# Mutating a minibinder against HypA

The target is the hydrogenase maturation factor HypA from Pseudomonadota.

Target sequence: MHELSVARALLRQVERVARTHGVDAASGVVRRVNLRIGALSGIEPDLLARAFPEVARGSLAQGAVLSIEVVPVRVRCDDCGAESAVAANHLVCPVCASAHTHLVAGDELLLVSLDLEKANDV

Starting binder: MKKTIWLKENGEEIESSEKPDGALILPKGLNLEKAVEIFDKYEEEVKKILKKRGLSEKEIQKILDKLLFILYTKGEKAFYKELEKVLKENQ

Backbone model:
């Protein structure tokens, strides 16, 4: 399942970031995972939010809250050079009405930030 | 102890309780799923080579983490350049 594969990839990156900053399953937990998901990414935020707890079971990210921001579609016009936010089903430059546009944002999945807590806080 | 790690657009990771200033310019061309798919193809080969060179599991994990970070933040071309360096440095 696509969202399950994405959830596993997300967990690997969460573990890497935590480890780089001194937190692993023996020393702490992840409390919040802040994501940005493009409207054209092919990833359903609700499905990812349901898949991630299953993948994270037993890891330092077990019980972490996923906070997801959906990023609008942005295009750059090949005729006038403007970069604009547009509807996902209408990739037309709003400045000059050209249909000659290309996507510059809206198809990504990004980890923005991670809230961690070290066990030594007790 | 609570801490927040922010991943900035330039790939920088910053420990800060407040959101750092930064443009909302997204990294070029790579999503998380693609990064892990590519990385998975090479992970075992890299581990095997580095073990033969005498690196500890901890040292190997640090190198793997760096490679995944570069792939995620800077893309496939940068990843292959860094991978080549890693495989050469301990000849």
């Amino acid at each position: 399942m696509h969202e399950l594969s994405v959830a596993r990839a997300l967990l690997r990156q969460v573990e890497r970031v935590a480890r780089t900053h001194g937190v692993d399953a023996a020393s702490g937990v992840v409390r919040r995972v802040n994501l940005r998901i493009g409207a054209l990414s092919g990833i359903e935020p609700d499905l990812l939010a349901r898949a991630f707890p299953e993948v994270a079971r037993g890891s330092l990210a077990q019980g972490a809250v996923l906070s997801i921001e959906v990023v609008p579609v942005r295009v750059r016009c090949d005729d006038c050079g403007a970069e604009s936010a547009v509807a996902a089903n209408h990739l037309v430059c709003p400045v000059c009405a050209s249909a000659h546009t290309h996507l510059v944002a809206g198809d990504e999945l990004l980890l923005v930030s991670l809230d961690l807590e070290k066990a030594n806080d007790v | 102890m609570k801490k927040t790690i922010w991943l900035k657009e330039n790939g920088e990771e910053i420990e800060s309780s407040e959101k750092p200033d930064g443009a909302l310019i997204l990294p070029k061309g790579l999503n998380l799923e693609k990064a892990v798919e590519i990385f998975d193809k090479y992970e075992e080969e890299v581990k095997k080579i580095l073990k033969k060179r005498g690196l500890s599991e901890k040292e190997i994990q640090k190198i793997l983490d760096k490679l995944l970070f570069i792939l995620y933040t800077k893309g496939e071309k940068a990843f292959y350049k860094e991978l080549e360096k890693v495989l050469k440095e301990n000849q």

Every structure and every change in binding described here is computed, not measured.

## The binder's helices and first strand

Trial 1. What happens to affinity when F39R and D65M are introduced into the binder?

Prediction: Affinity falls. Binder Phe39, in helix 1, only grazes target Arg12, while Asp65, in helix 2, lies against target Arg16 and forms a salt bridge with Arg19. The variant's pose is uncertain, but adding positive charge and removing negative charge plausibly suits these arginines poorly.

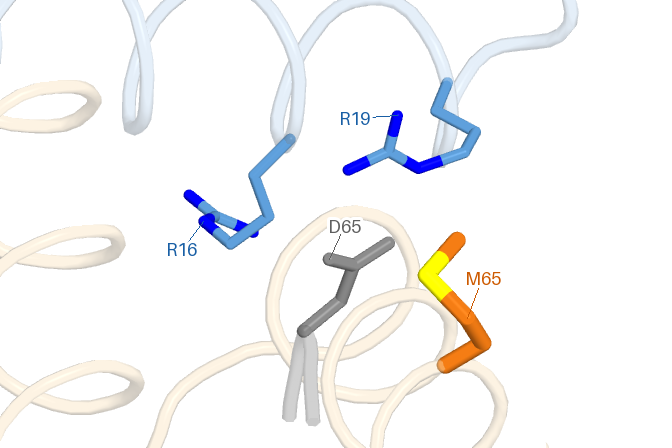
D65M laid onto the earlier pose, with the old side chain gray, the new one orange, and target Arg16 and Arg19 blue. In every panel, a dashed line is a polar contact in that particular model; the text counts only contacts that most of the models share.

Trial 2. How does L26N with L68F rate as a modification?

Prediction: Harmful to binding, most likely. The binder's loop residue Leu26 rests on target Ala105, Glu108 and Leu110, and its helix 2 residue Leu68 on Arg12. No reliable pose emerges. Asparagine may weaken hydrophobic packing, or phenylalanine may be too bulky.

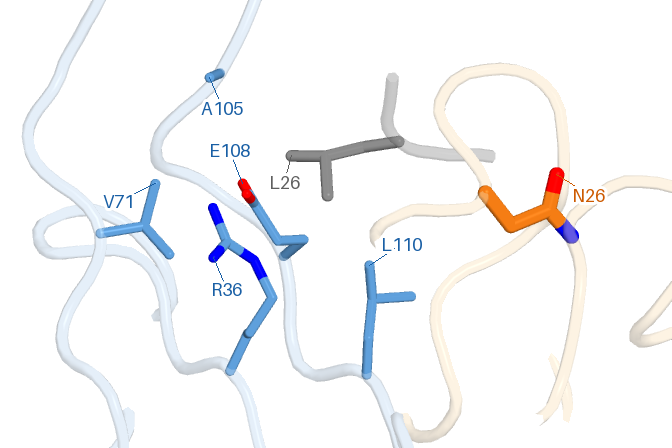
L26N with target Arg36, Val71, Ala105, Glu108 and Leu110.

Trial 3. Does the M1H, D40Q variant retain, exceed or fall short of the binding of the best design so far?

Prediction: It falls short. Binder Met1 pairs its backbone with target Lys118, and Asp40, in helix 1, forms a salt bridge with target Arg12. Glutamine cannot supply that charge, a possible cause, though the new contacts are unknown.

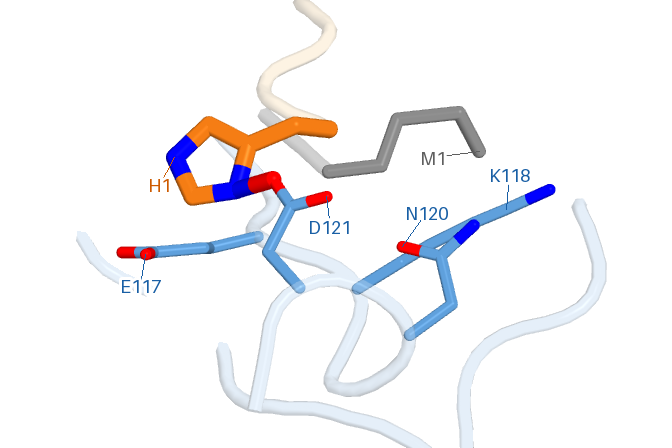
M1H with target Glu117, Lys118, Asn120 and Asp121.

Trial 4. Is the K3I variant better, worse or tied?

Prediction: Tied, so the starting design stays. In the binder's first strand, isoleucine keeps the backbone hydrogen bond and packing with target Leu116 but loses the contacts with His21 and Lys118. The pose shifts: helix 1 gains contacts with target Ser5, Arg8 and Arg12, while binder Leu26 and Pro27 leave Leu110. These changes may cancel.

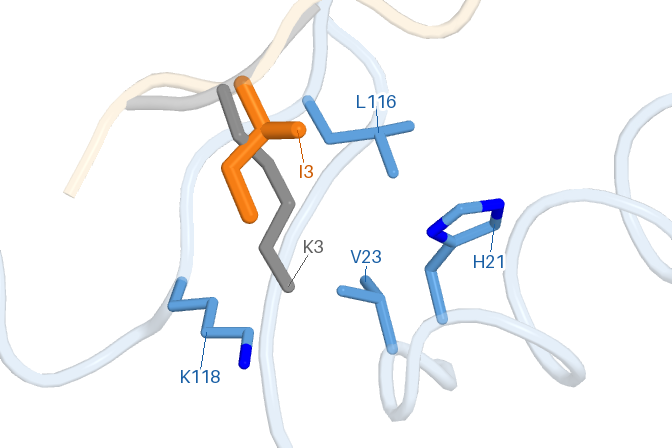
K3I with target His21, Val23, Leu116 and Lys118.

Trial 5. How do M1Q and L32Y alter the interaction with the target?

Prediction: They leave it about as strong, and neither is kept. Binder Leu32, in helix 1, nestles among target Ala9, Leu10, Gln13 and Leu109. The variant cannot be placed with confidence, but the tie suggests room for a ring here, and that pairing with target Lys118 does not require Met1.

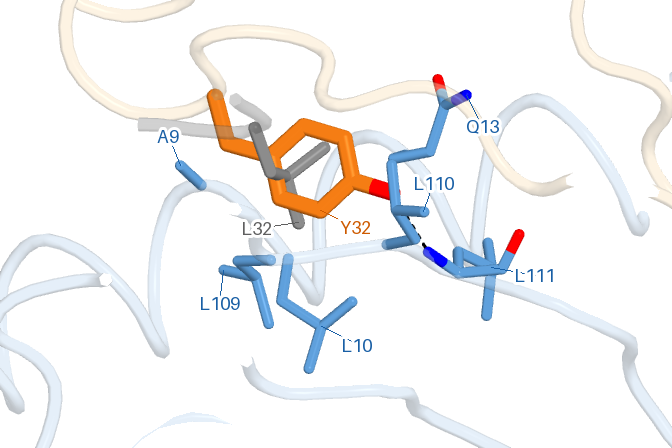
L32Y with target Ala9, Leu10, Gln13, Leu109, Leu110 and Leu111.

Trial 6. What is the impact of M1F and E13N on the bound state?

Prediction: It is destabilised. Besides changing the binder's strand tip beside target Lys118, this replaces Glu13 in the second strand, which forms a salt bridge with target Arg16, touches Val17 and hydrogen-bonds to His21. Asparagine may fit there poorly, but the pose is unresolved and either mutation could be responsible.

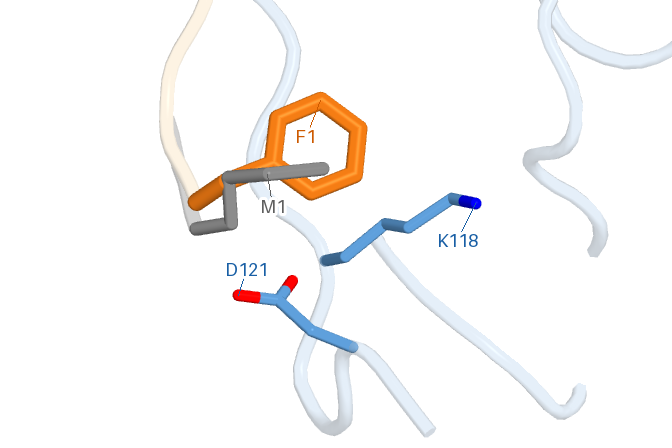
M1F with target Lys118 and Asp121.

## Around the target's arginines

Trial 7. What happens to affinity when F39E is introduced?

Prediction: It holds steady, and the mutation is not kept. Glutamate could complement target Arg12, but no dependable pose shows this. The binder's Phe39 ring, only marginally in contact, appears dispensable.

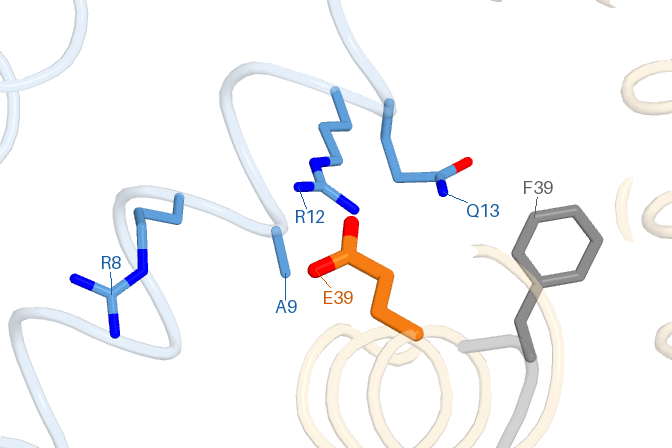
F39E with target Arg8, Ala9, Arg12 and Gln13.

Trial 8. How does N31M with D40Q rate?

Prediction: Probably harmful to binding. Binder Asn31, in helix 1, merely brushes target Asp107 and Leu109. The new arrangement is uncertain, but D40Q again removes the charge that pairs with target Arg12, making it the likelier cause.

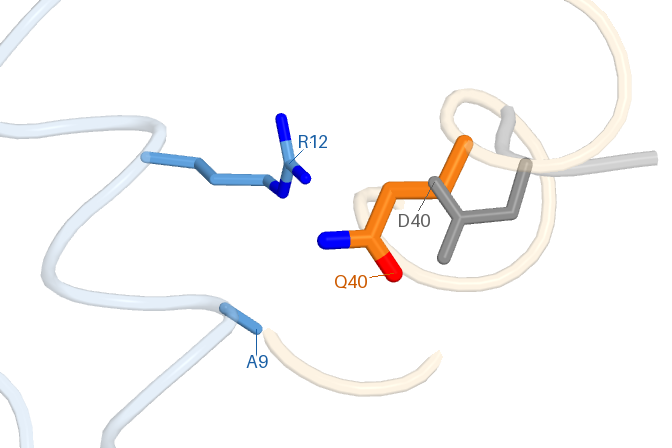
D40Q with target Ala9 and Arg12.

Trial 9. Does the N31G, D40S variant retain, exceed or fall short of the binding of the best design so far?

Prediction: It falls short, without a trustworthy pose. Glycine can loosen a helix, and serine cannot form a salt bridge with target Arg12. Every neutral replacement of binder Asp40 has fared worse, though always alongside another mutation.

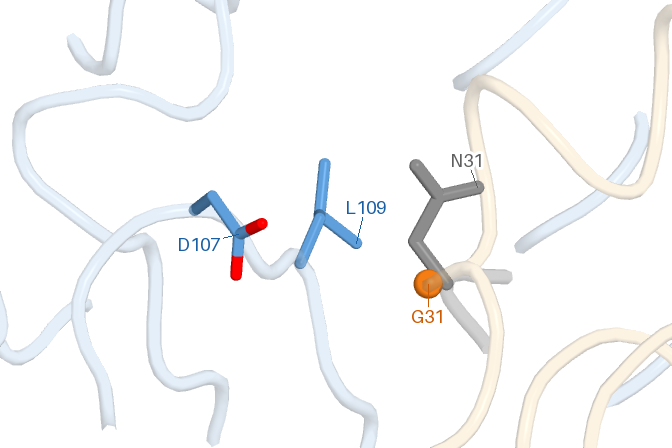
N31G with target Asp107 and Leu109.

Trial 10. Is the T4D, E13Y variant better, worse or tied?

Prediction: Worse. Binder Thr4 hydrogen-bonds to target Asp115, which an aspartate could repel. Tyrosine at binder position 13 might also crowd target Val17 and His21. With no clear pose, both explanations remain tentative.

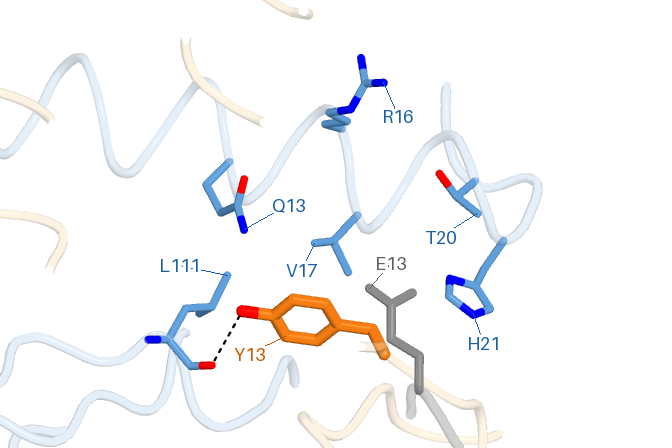
E13Y with target Gln13, Arg16, Val17, Thr20, His21 and Leu111.

Trial 11. How do E43D and D65Q alter the interaction?

Prediction: It is diminished, so the starting design remains the best so far. Binder Glu43, in helix 1, forms a salt bridge with target Arg12, as Asp65 does with Arg19. Shortening one acid and neutralising the other could weaken both, although the variant's contacts are undetermined.

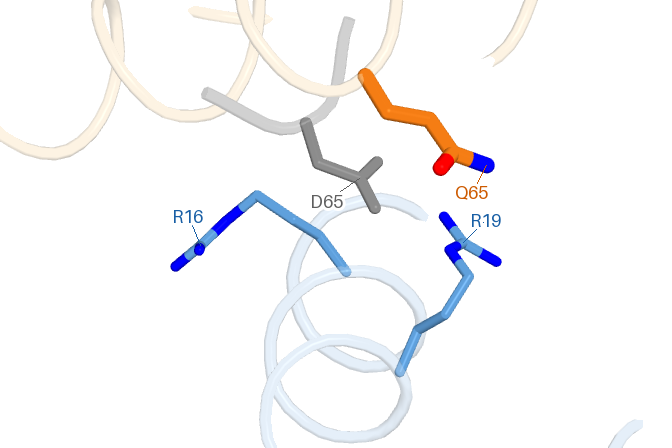
D65Q laid onto the earlier pose, with target Arg16 and Arg19.

## The binder's strands and first helix

Trial 12. What is the impact of L7M and L32F on the bound state?

Prediction: It is stabilised, and both mutations are carried forward. Binder Met7, in the first strand, keeps leucine's packing on target Val17, Leu111 and Val112, and the backbone bond to Val112. Phe32 likewise keeps target Ala9, Leu10, Gln13 and Leu109.

Unchanged partners do not explain the gain, but a flexible methionine or a larger ring may fill this mostly hydrophobic surface better. The earlier tie involving Tyr32 is also consistent with room for a ring.

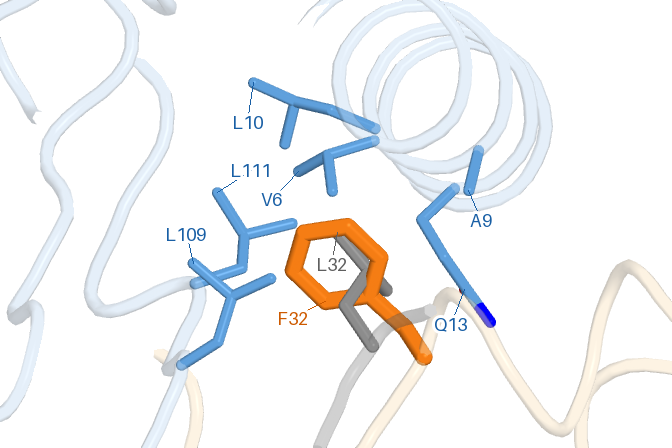
L32F with target Val6, Ala9, Leu10, Gln13, Leu109 and Leu111.

Trial 13. What happens to affinity when E13I and L30P are introduced?

Prediction: It falls. Isoleucine cannot reproduce binder Glu13's polar bonds to target Arg16 and His21. Binder Leu30 scarcely reaches target Leu110, but proline could distort helix 1. No convincing pose distinguishes these possibilities.

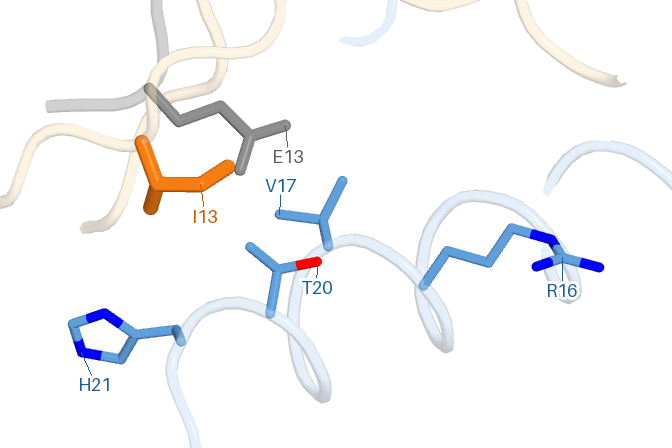
E13I with target Arg16, Val17, Thr20 and His21.

Trial 14. How does K3I with E9P rate?

Prediction: Likely harmful to binding, with an uncertain pose. Binder Lys3 bonds to the backbones of target His21 and Leu116, while Glu9 sits in a loop without lasting target contact. K3I alone was neutral in the starting design, so proline may be straining the loop between the binder's strands.

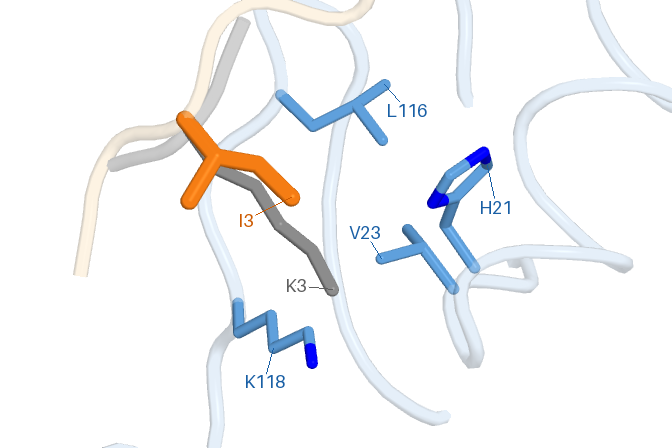
K3I with target His21, Val23, Leu116 and Lys118.

Trial 15. Does the E13T, D40E variant retain, exceed or fall short of the binding of the best design so far?

Prediction: It exceeds it by a wide margin, and both mutations are kept. Binder Thr13 gives up the salt bridge to target Arg16 but still packs on Val17 and His21 and hydrogen-bonds to His21. Binder Glu40 preserves the bridge to Arg12 with a longer reach.

The pose shifts. Binder Met7 gains target Leu114, and Ala23 gains Leu110 and Val112. Meanwhile binder Phe32 loses target Gln13, Glu33 loses its packing on Val6, and Glu43 loses its bridge to Arg12. Threonine is compact, suits strands and can hydrogen-bond, a combination that asparagine, tyrosine and isoleucine lack. That may help, but neither mutation can be credited alone.

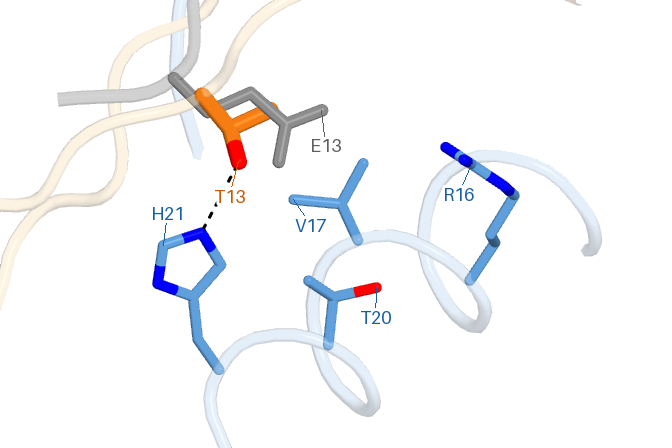
E13T with target Arg16, Val17, Thr20 and His21.

Trial 16. Is the N31E variant better, worse or tied?

Prediction: Better, and it becomes the best design so far. Neither side chain at binder position 31 steadily touches the target, although binder Glu33 gains contact with target Arg8. The benefit may be indirect, through a steadier helix 1 or general attraction to the nearby arginines.

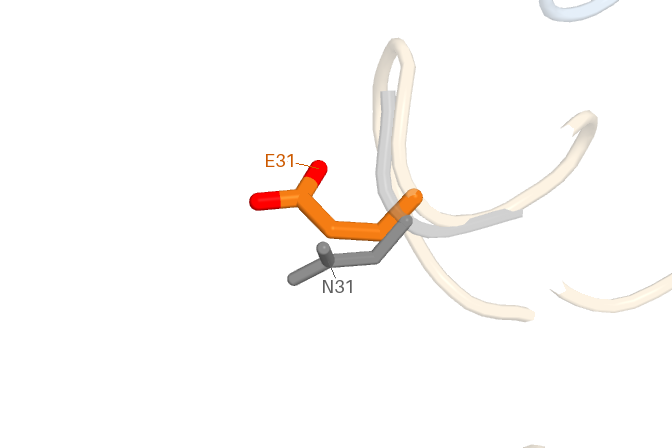
N31E, with no target residue close enough to be drawn.

Trial 17. How do E37D and F39W alter the interaction?

Prediction: Its strength is essentially unaltered, and neither is kept. In helix 1, binder Asp37 forms a salt bridge with target Arg12, which Glu37 hardly touched, and Glu33 gains one too. Trp39 lies against target Arg16 as Phe39 did. Extra partners for one arginine may bring little benefit.

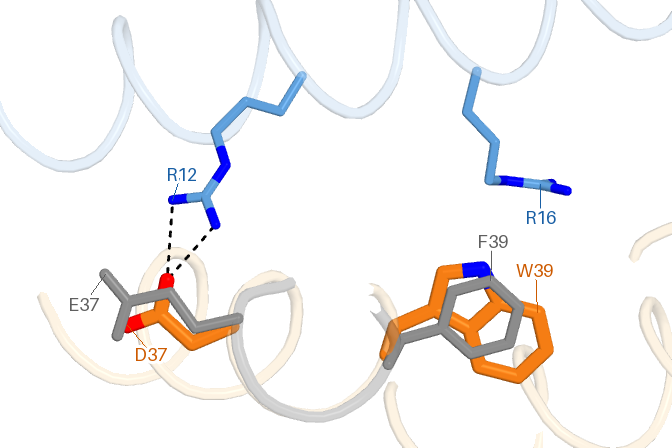
F39W and E37D with target Arg12 and Arg16.

## The whole interface

The best design overall comes from trial 16 and carries L7M, E13T, N31E, L32F and D40E. It is predicted to bind far better than the start, with a confidently modelled interface.

Final binder: MKKTIWMKENGETIESSEKPDGALILPKGLEFEKAVEIFEKYEEEVKKILKKRGLSEKEIQKILDKLLFILYTKGEKAFYKELEKVLKENQ

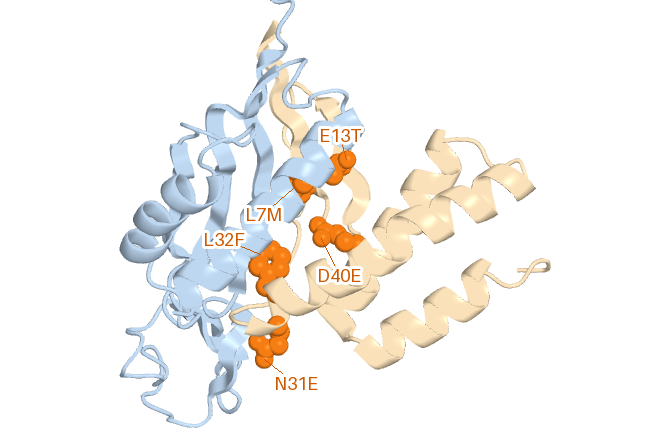
The final complex, with the target pale blue, the binder pale orange and the mutated side chains as orange spheres.

The predictions favor backbone pairing along the target's strand: binder residues 1, 3, 5 and 7 bond to target Lys118, Leu116, Leu114 and Val112, and residues 24 and 26 to Leu111 and Leu109. Hydrophobic side chains cover the adjoining surface, with binder Ile5 and Met7 on target Val17, and Phe32 among Val6, Ala9, Leu10 and Leu109. Small hydroxyl-bearing residues appear to suit binder positions 4 and 13, facing target Asp115 and His21.

They also favor acidic residues along helix 1. In the final model, binder Glu33 pairs with target Arg8 and Glu43 with Arg16, while Glu31 seems to help indirectly. An acid at position 40 is worth keeping, although its bridge to Arg12 is not among the final model's contacts.

The predictions lean against neutralising binder Asp40 or Asp65, adding positive charge near the target's arginines, placing an acid opposite target Asp115, and putting proline at binder position 9 or 30. Each of these cautions rests on paired mutations with uncertain poses.